The target is an RCK C-terminal domain-containing protein from Streptomyces.

Target sequence: MRLEVQVASGAGNLRSLQGWLRSDPQVRRSATVEVRGSSPRPGEMGTALDVLQLVTGNGWSAASFVLALVAWRQTRPQRPRVEIRRGDTVIILTDCLPEEIERATRALDADEGGEEEQAQ

Starting minibinder sequence: QKSAKKARKKKIKREKKSMINFIRFQKRLVRRLLKEKGPRSPEVRRRAREYLDKLDRLEAEAEKATSPEDFKKMEQELIENVVDIVEMYRQ

Predicted structure:
């Protein structure tokens, strides 16, 4: 599973999220959490948006990371807007209402419909 | 037929592992909520302890689960748990 996460401006929000995720021992052991810029230098022309990339093997569901992201967001004073991308699926979390969380979880889990899983 | 049955059993094992990981992750997040900020209200602390007991029960159920229908029912409850945990963090 590969997720890309963008967070609304606020110095260090993505680094805070990286630390939050990596504080979990199973995340550290079984997932890669890296922050990457989209541009080499901020002083050059163009606006860069930092992205947190999360890569994990099978044995994790997208719901786990939706929960982690929403919980982290609740710890921030400004509760920043969070965008989650998995392939072509893009989910935006604004108020984290129950319906938003359920929709985000279902949308991201829909991409898990690989050939092996559909034998139900 | 034997090949399809083996593939289904392997998928069930993978789903069970993923479900148990999710339950354990929820437990860690609830415990973290109790540690990270200053004193939470007594109501939040009691609700969090009740949720840890609930999650222990769900983990035991996931260990025993043998069918896709078992996992589907548990998945719905775990999604509802996400909402409740977030609400505790909101306080």
């Amino acid at each position: 599973m590969r997720l890309e996460v963008q967070v609304a401006s606020g110095a260090g929000n993505l680094r805070s999220l990286q630390g939050w995720l990596r504080s979990d021992p199973q995340v550290r052991r079984s997932a890669t959490v890296e922050v990457r810029g989209s541009s080499p230098r901020p002083g050059e022309m163009g606006t860069a948006l930092d992205v947190l990339q999360l890569v994990t093997g099978n044995g994790w569901s997208a719901a786990s990371f939706v929960l982690a992201l929403v919980a982290w967001r609740q710890t921030r004073p400004q509760r920043p807007r969070v965008e989650i991308r998995r392939g072509d699926t893009v989910i935006i979390l604004t108020d984290c209402l129950p319906e938003e969380i359920e929709r985000a979880t279902r949308a991201l889990d829909a991409d898990e419909g690989g050939e092996e899983e559909q034998a139900q | 037929q034997k090949s399809a049955k083996k593939a289904r059993k392997k998928k069930i094992k993978r789903e069970k592992k993923s479900m148990i990981n999710f339950i354990r992750f929820q437990k860690r997040l609830v415990r973290r909520l109790l540690k990270e900020k200053g004193p939470r209200s007594p109501e939040v602390r009691r609700r969090a302890r009740e949720y840890l007991d609930k999650l222990d029960r769900l983990e035991a159920e996931a260990e025993k689960a043998t069918s896709p229908e078992d996992f589907k029912k548990m998945e719905q409850e775990l999604i509802e748990n996400v909402v409740d945990i977030v609400e505790m963090y909101r306080q």

Every structure and outcome here is a computed prediction, and none rests on a binding measurement.

What happens when the binder has threonine in place of Lys17, methionine in place of Arg32 and lysine in place of Tyr89? The variant scores below the starting design. Arg32, in helix 1, originally hydrogen-bonds to the target's Ser23 and Trp20 backbone, while Tyr89, in the terminal loop, lies against target Trp20, Ala71 and Gln74. Disturbing both partners of Trp20 may be costly, but the variant cannot be placed reliably enough to tell.

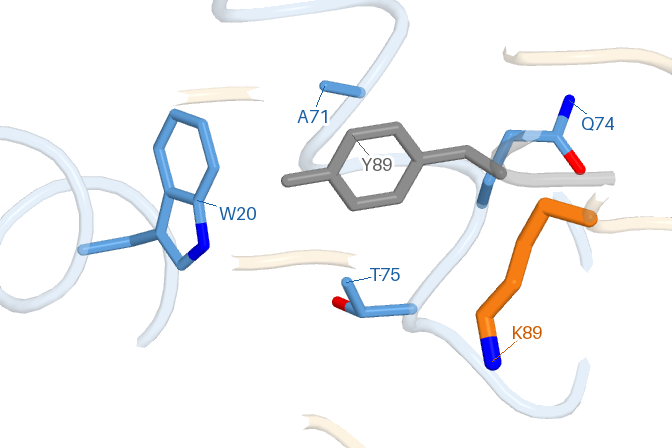
Lysine in place of Tyr89 near target Trp20, Ala71, Gln74 and Thr75, with the old side chain gray, the new one orange and target residues blue. Dashes in these pictures mark polar contacts in a single prediction; the description keeps to bonds found in a majority of the models.

How does the binder fare with lysine in place of Asp84, isoleucine in place of Val86 and phenylalanine in place of Tyr89? This is a predicted gain, and it becomes the best design so far. The binder shifts: position 86, in helix 3, trades the target's Val70, Gln74 and Ile101 for Ala71, and binder Leu29 moves from target Leu67 to Trp20 and Ala71. Neither Lys84 nor Phe89 holds a steady contact, so the benefit may lie in the rearranged hydrophobic packing.

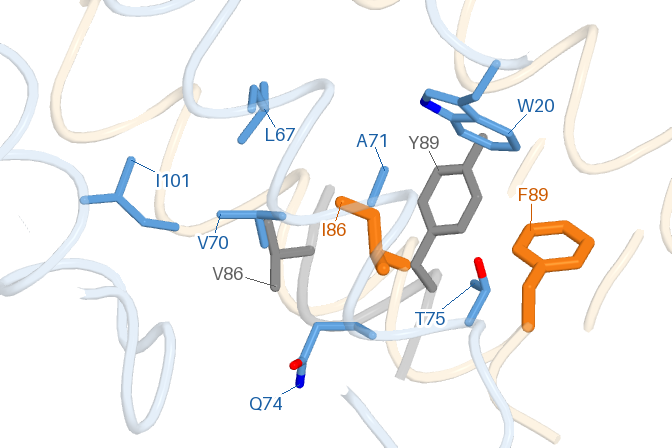
Isoleucine in place of Val86 and phenylalanine in place of Tyr89, with target residues including Trp20, Val70, Ala71 and Gln74.

What does a charge reversal in helix 1 do, with arginine in place of Glu36? It brings a predicted loss. The glutamate only grazes target Trp20, and the arginine only grazes target Thr75, which explains little. Farther away, binder Ile79 and Glu80 both lose contact with the target's Pro98.

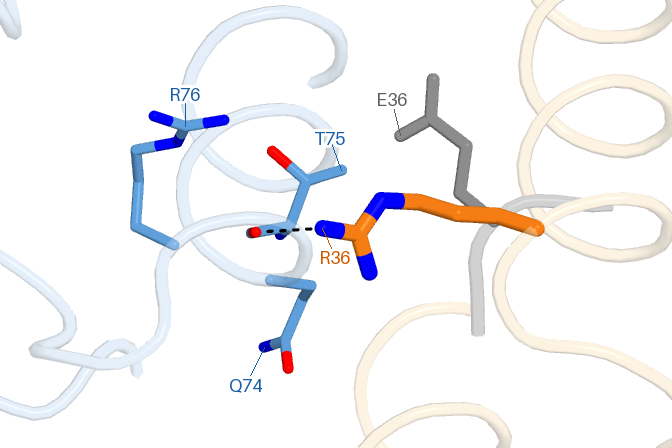
Arginine in place of Glu36 near target Gln74, Thr75 and Arg76, with the old binder laid onto the new pose.

Does threonine in place of Val82, in helix 3, make a difference? It scores above the best design so far and is kept. Threonine resembles valine in shape but carries a hydroxyl, and both rest on target Leu67. The benefit may be indirect, since binder Leu29 now reaches the target's Leu67 and Ala68, and binder Lys37 hydrogen-bonds to the backbone of target Gln74.

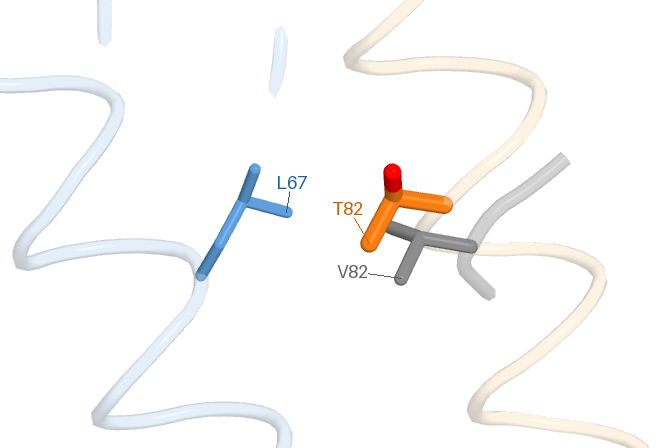
Threonine in place of Val82, beside target Leu67.

What follows from valine in place of Phe22, tyrosine in place of Arg32 and glutamine in place of Glu80? The result is a large predicted loss. In a shifted pose, position 22 of helix 1 exchanges target Ala63 for Trp60, and Gln80 hydrogen-bonds to target Glu102. Tyr32 still lies on target Trp20 but lacks the arginine's hydrogen bonds, a plausible cost that cannot be separated from the other changes.

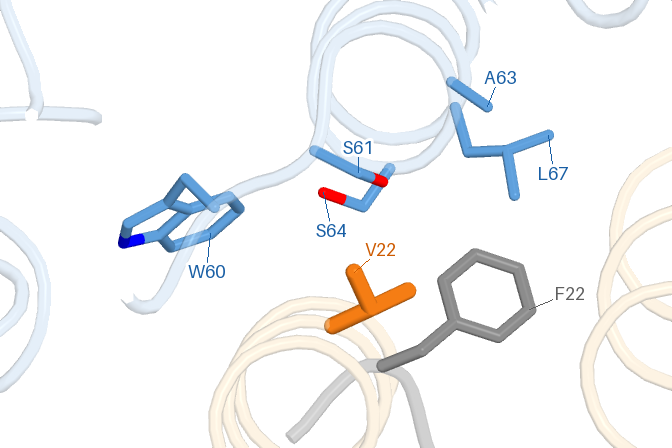
Valine in place of Phe22, with target Trp60, Ser61, Ala63, Ser64 and Leu67.

And with phenylalanine in place of Asn21, tyrosine in place of Phe22 and methionine in place of Glu87? The variant scores about level with the best design so far and is not adopted. Phe21 keeps the asparagine's contact with target Gln26 and adds Gly59 and Trp60, while Met87 settles against target Gln74 and Cys96. Tyr22 loses target Leu67, so the changes may offset one another.

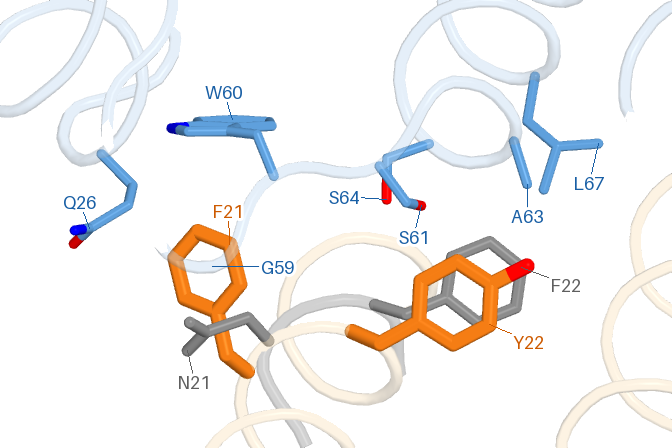
Tyrosine in place of Phe22 and phenylalanine in place of Asn21, with target residues including Gln26, Trp60, Ser64 and Leu67.

How do shorter, neutral side chains perform, with serine in place of both Arg14 and Lys37, and asparagine in place of Arg90? Together they give a predicted loss. Asn90 meets target Gln74 and removes a positive charge from beside target Arg79, which looks helpful. Ser37, however, lacks the lysine's hydrogen bond to the Gln74 backbone, and that may count for more.

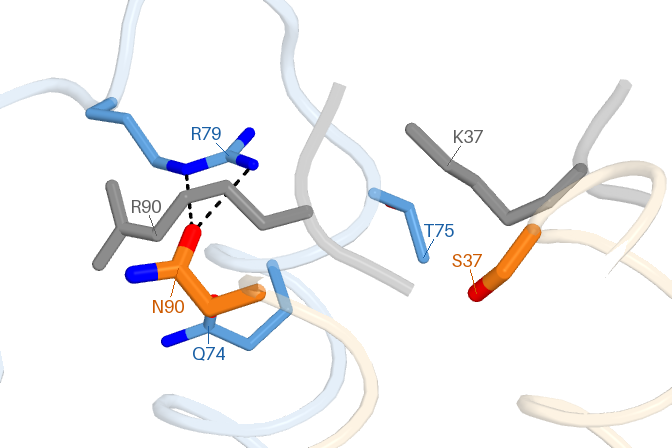
Asparagine in place of Arg90 and serine in place of Lys37, near target Gln74, Thr75 and Arg79.

What about alanine in place of Arg32, histidine in place of Lys37 and threonine in place of Phe89? This variant scores far below the best design so far. His37 preserves the bond to the target's Gln74 backbone, and Thr89 adds hydrogen bonds with target Gln74 and Arg79. Ala32 touches target Trp20, but a methyl group cannot supply the arginine's hydrogen bonds. The pose also shifts, drawing binder Ile79 off target Ala63 and Ile101, and either loss could contribute.

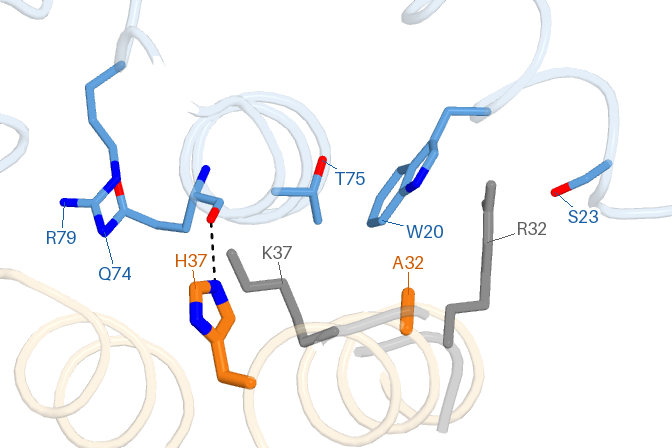
Alanine in place of Arg32 and histidine in place of Lys37, with target residues including Trp20, Ser23 and Gln74.

What does tyrosine in place of Phe22 do by itself? It causes a large predicted loss. The ring still meets the target's Ala63, Ser64 and Leu67, and helix 1 even gains contacts. In helix 3, though, Ile79 loses target Ala63 and Ile101, and Ile86 loses target Ala71. Accommodating the hydroxyl may unseat that helix, a cost that the accompanying substitutions perhaps made up for in the earlier tyrosine variant.

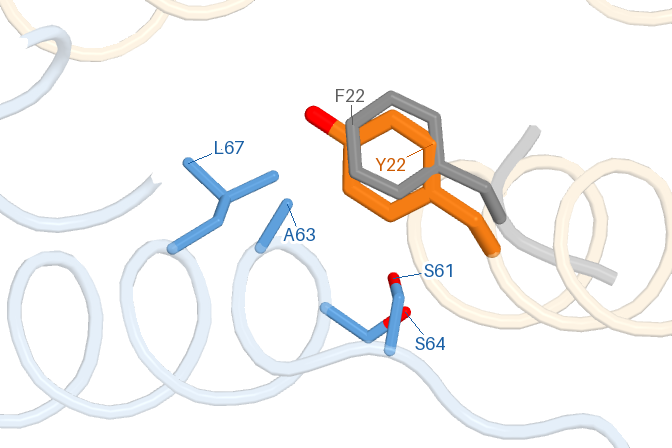
Tyrosine in place of Phe22, with target Ser61, Ala63, Ser64 and Leu67.

Where does a variant land with tryptophan in place of Phe22, serine in place of Thr82 and leucine in place of Phe89? It scores below the best design so far. Trp22 and Ser82 keep their predecessors' partners, and Leu89 finds no lasting one. Binder Gln26 and Leu29 both come away from target Leu67, which suggests poorer coverage of that hydrophobic side chain.

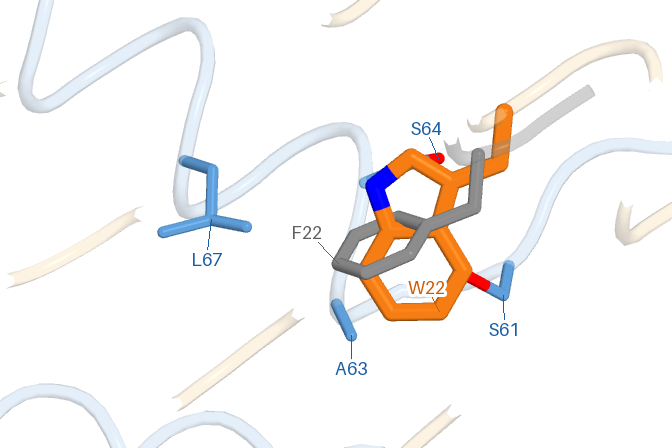
Tryptophan in place of Phe22, with target Ser61, Ala63, Ser64 and Leu67.

What comes of leucine in place of Phe22 together with arginine in place of Gln76? The pair yields a predicted gain, and both substitutions are carried forward. Leu22 keeps the target's Ala63 and Ser64 while giving up Leu67. In helix 3, where glutamine only brushed target Glu102, Arg76 lies against it and forms a salt bridge, despite the positive target Arg106 nearby. The charge pair, the smaller side chain at 22, or both could be responsible.

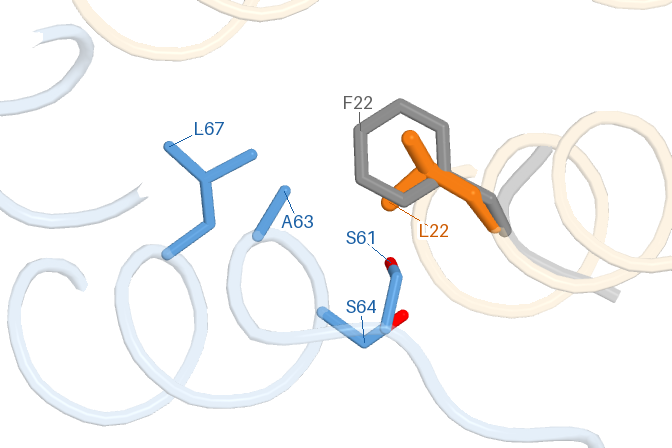
Leucine in place of Phe22, with target Ser61, Ala63, Ser64 and Leu67.

How does helix 1 respond to lysine in place of Asn21, methionine in place of Arg28 and tryptophan in place of Arg32? The predicted loss is large. Trp32 spreads over the target's Trp20, Ala71 and Thr75 without the arginine's hydrogen bonds. Met28 touches target Asp24 but cannot form the salt bridge, and Lys21 trades a bond to the target's Gly59 backbone for contact with Trp60. Packing seems a poor replacement for these polar links.

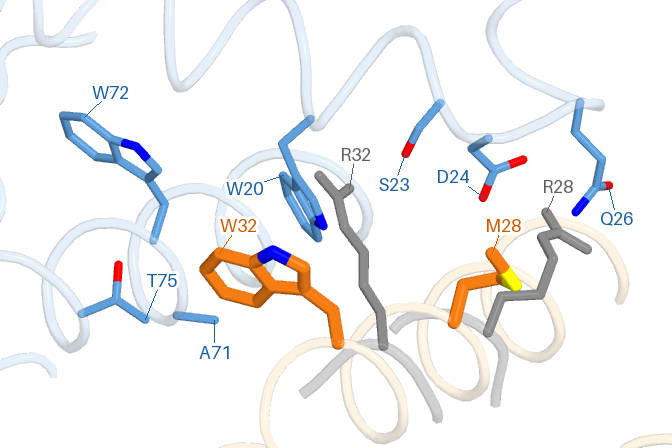
Tryptophan in place of Arg32 and methionine in place of Arg28, with target residues including Trp20, Ser23, Asp24 and Ala71.

What if helix 3 carries arginine in place of Glu75, leucine in place of Arg76 and aspartate in place of Glu80? That variant scores far below the best design so far. Arg75 turns a like-charge pairing with target Asp109 into a salt bridge. Meanwhile, Leu76 gives up the bridge to target Glu102, and the shorter Asp80 scarcely reaches target Pro98. The contacts around Glu102 and Pro98 may be the more valuable ones.

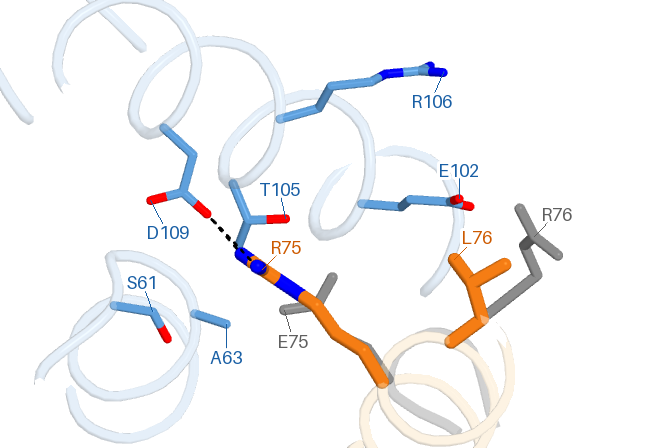
Arginine in place of Glu75 and leucine in place of Arg76, with target residues including Glu102, Arg106 and Asp109.

What is the effect of phenylalanine in place of Leu22, with glutamate in place of both Arg28 and Ile79? A large predicted loss follows. No dependable pose emerges, so only the old contacts offer clues. Arg28 pairs with target Asp24, and Ile79 lies against target Ile101 and Glu102. Each new glutamate would therefore face a negative charge, and one would also replace hydrophobic packing.

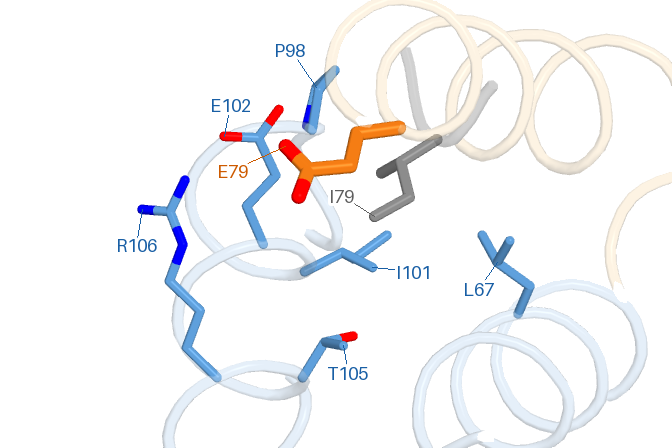
Glutamate in place of Ile79 near target Leu67, Ile101, Glu102 and Thr105, with the variant laid onto the earlier design's pose.

How about glutamine in place of both Lys37 and Glu75, plus tryptophan in place of Phe89? This combination scores below the best design so far. Gln75 removes the like charge near target Asp109 and touches target Ala63. However, position 37 loosens its contact with target Thr75, Trp89 has no steady partner, and binder Glu80 leaves target Pro98. Easing that repulsion is apparently not enough here.

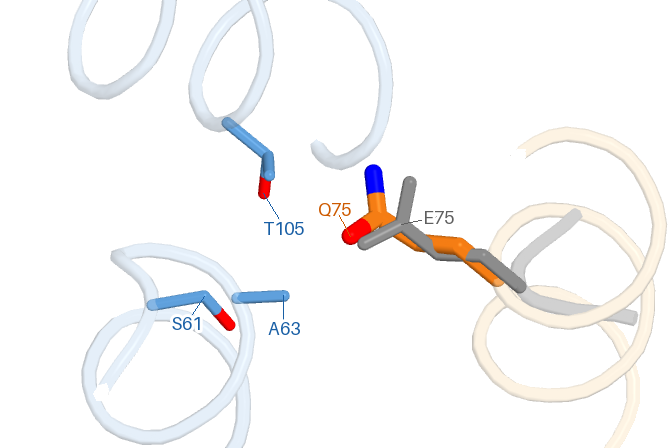
Glutamine in place of Glu75, near target Ser61, Ala63 and Thr105.

What happens with phenylalanine in place of both Leu22 and Leu29, and glutamate in place of Arg32? The outcome is a large predicted loss. The binder shifts, with Phe22 on the target's Ser64 and Leu67, and Phe29 retaining target Ala71 but not Trp20. Glu32 keeps none of the arginine's contacts with target Trp20 and Ser23. Losing that attachment probably matters, though the bulkier rings may share the blame.

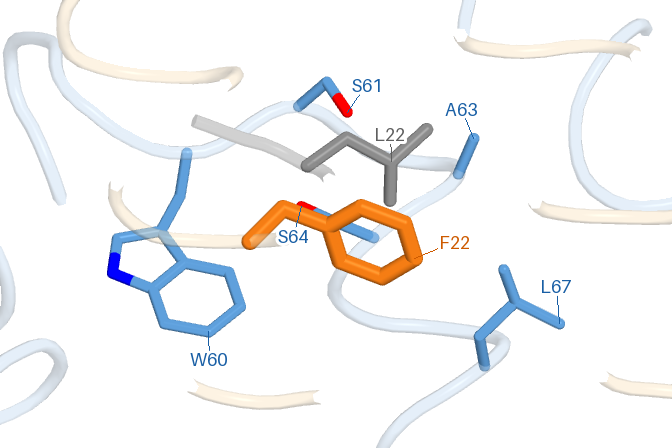
Phenylalanine in place of Leu22, with target Trp60, Ser61, Ala63, Ser64 and Leu67.

How does the design do with serine in place of Arg32, lysine in place of Leu78 and glutamine in place of Glu80? It scores far below the best design so far. Its placement on the target is too uncertain to show new contacts. Serine is probably too short to reproduce the arginine's bonds to target Trp20 and Ser23, and Lys78 puts a charge where leucine lightly touched the nonpolar target Leu67.

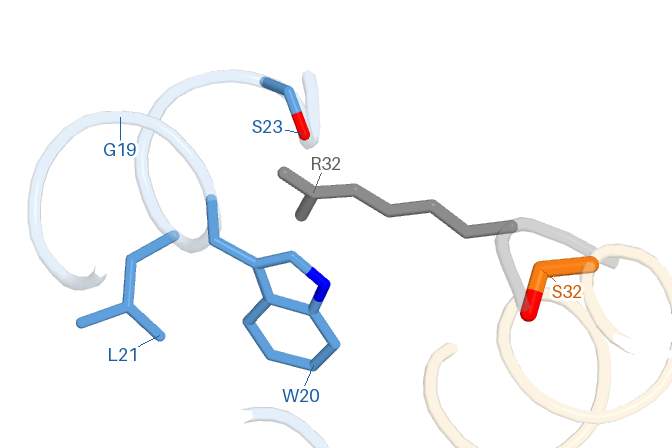
Serine in place of Arg32, with target Gly19, Trp20, Leu21 and Ser23.

What results from phenylalanine in place of Lys37, isoleucine in place of Glu80 and tyrosine in place of Glu87? There is a predicted gain, and all three are kept. Phe37 maintains contact with target Thr75. Ile80 extends from the target's Pro98 to Glu99 and Glu102, acidic neighbors that should suit an uncharged side chain better than a glutamate. Tyr87 gives up a hydrogen bond to target Gln74 to lie against Cys96 and bond to its backbone. No single substitution can be given the credit.

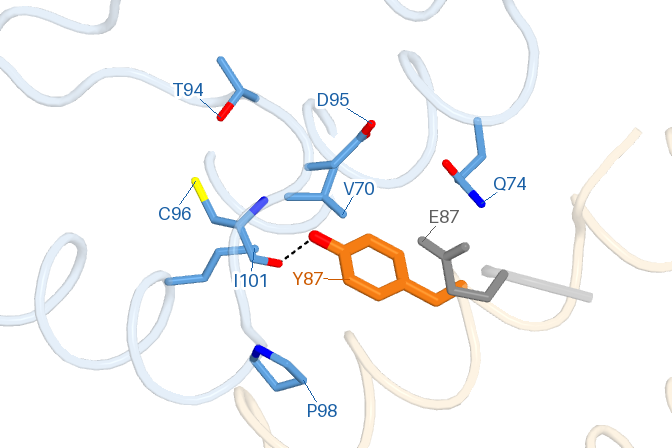
Tyrosine in place of Glu87, with target residues including Gln74, Asp95, Cys96 and Pro98.

Does asparagine in place of Phe89, in the terminal loop, matter? It produces a large predicted loss. Phe89 makes a backbone hydrogen bond with target Gln74, whereas Asn89 has no stable contact. Elsewhere, binder Glu36 loses its bond to target Trp20, and binder Ile80 leaves target Glu99 and Glu102. The ring may help position this end of the binder, though its direct contacts do not explain so large an effect.

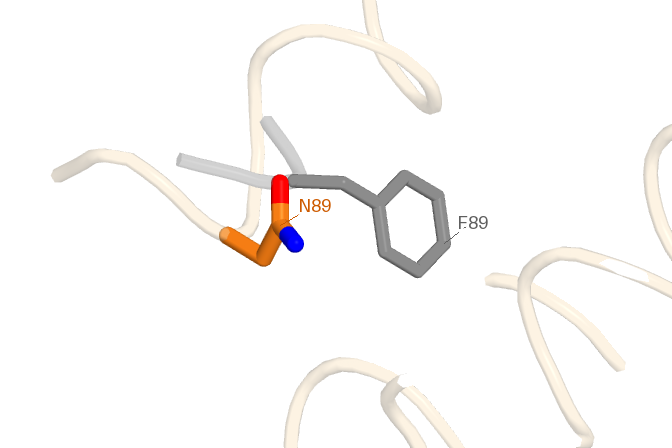
Asparagine in place of Phe89, with no target residue close enough to be drawn.

The best design overall is the variant that introduces Phe37, Ile80 and Tyr87, and it also inherits Leu22, Arg76, Thr82, Lys84, Ile86 and Phe89. It scores far above the start, and its interface is predicted with confidence.

Final sequence: QKSAKKARKKKIKREKKSMINLIRFQKRLVRRLLKEFGPRSPEVRRRAREYLDKLDRLEAEAEKATSPEDFKKMERELIINTVKIIYMFRQ

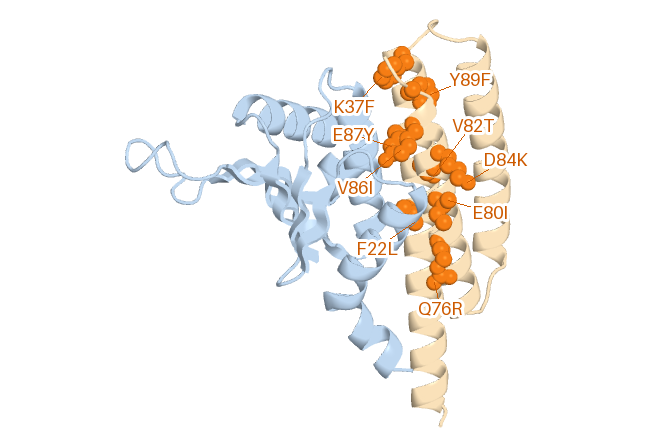
The whole final complex, with the target pale blue, the binder pale orange and the side chains that differ from the start as orange spheres.

What, then, does this target want from a binder? In helix 1, the predictions favor hydrophobic Phe25 and Leu29 over the target's Trp20, Trp60, Leu67 and Ala68, flanked by polar links. Binder Asn21 bonds to the target's Gly59 backbone, Arg28 pairs with its Asp24, and Arg32 bonds to its Ser23 and Trp20 backbone. Every variant replacing Arg32 scores lower, although each also carries other substitutions. At binder position 22, against target Ala63 and Ser64, leucine is favored when it arrives with Arg76.

In helix 3, the predictions favor that arginine beside target Glu102, threonine at 82 against target Leu67, and branched hydrophobic side chains at 79, 80, 83 and 86, covering the target's Val70, Ala71, Pro98 and Ile101. Toward the edge, the best design has aromatic rings at 37 and 87, against target Thr75 and Cys96, and phenylalanine at 89 despite its sparse contacts.

The clearest things to avoid, each a predicted loss on its own, are tyrosine at binder position 22, arginine at 36 and asparagine at 89. The combined variants also argue against acidic side chains facing target Asp24 or Glu102, and against giving up the hydrogen bonds and salt bridges of binder Arg28, Arg32 and Arg76 for packing alone.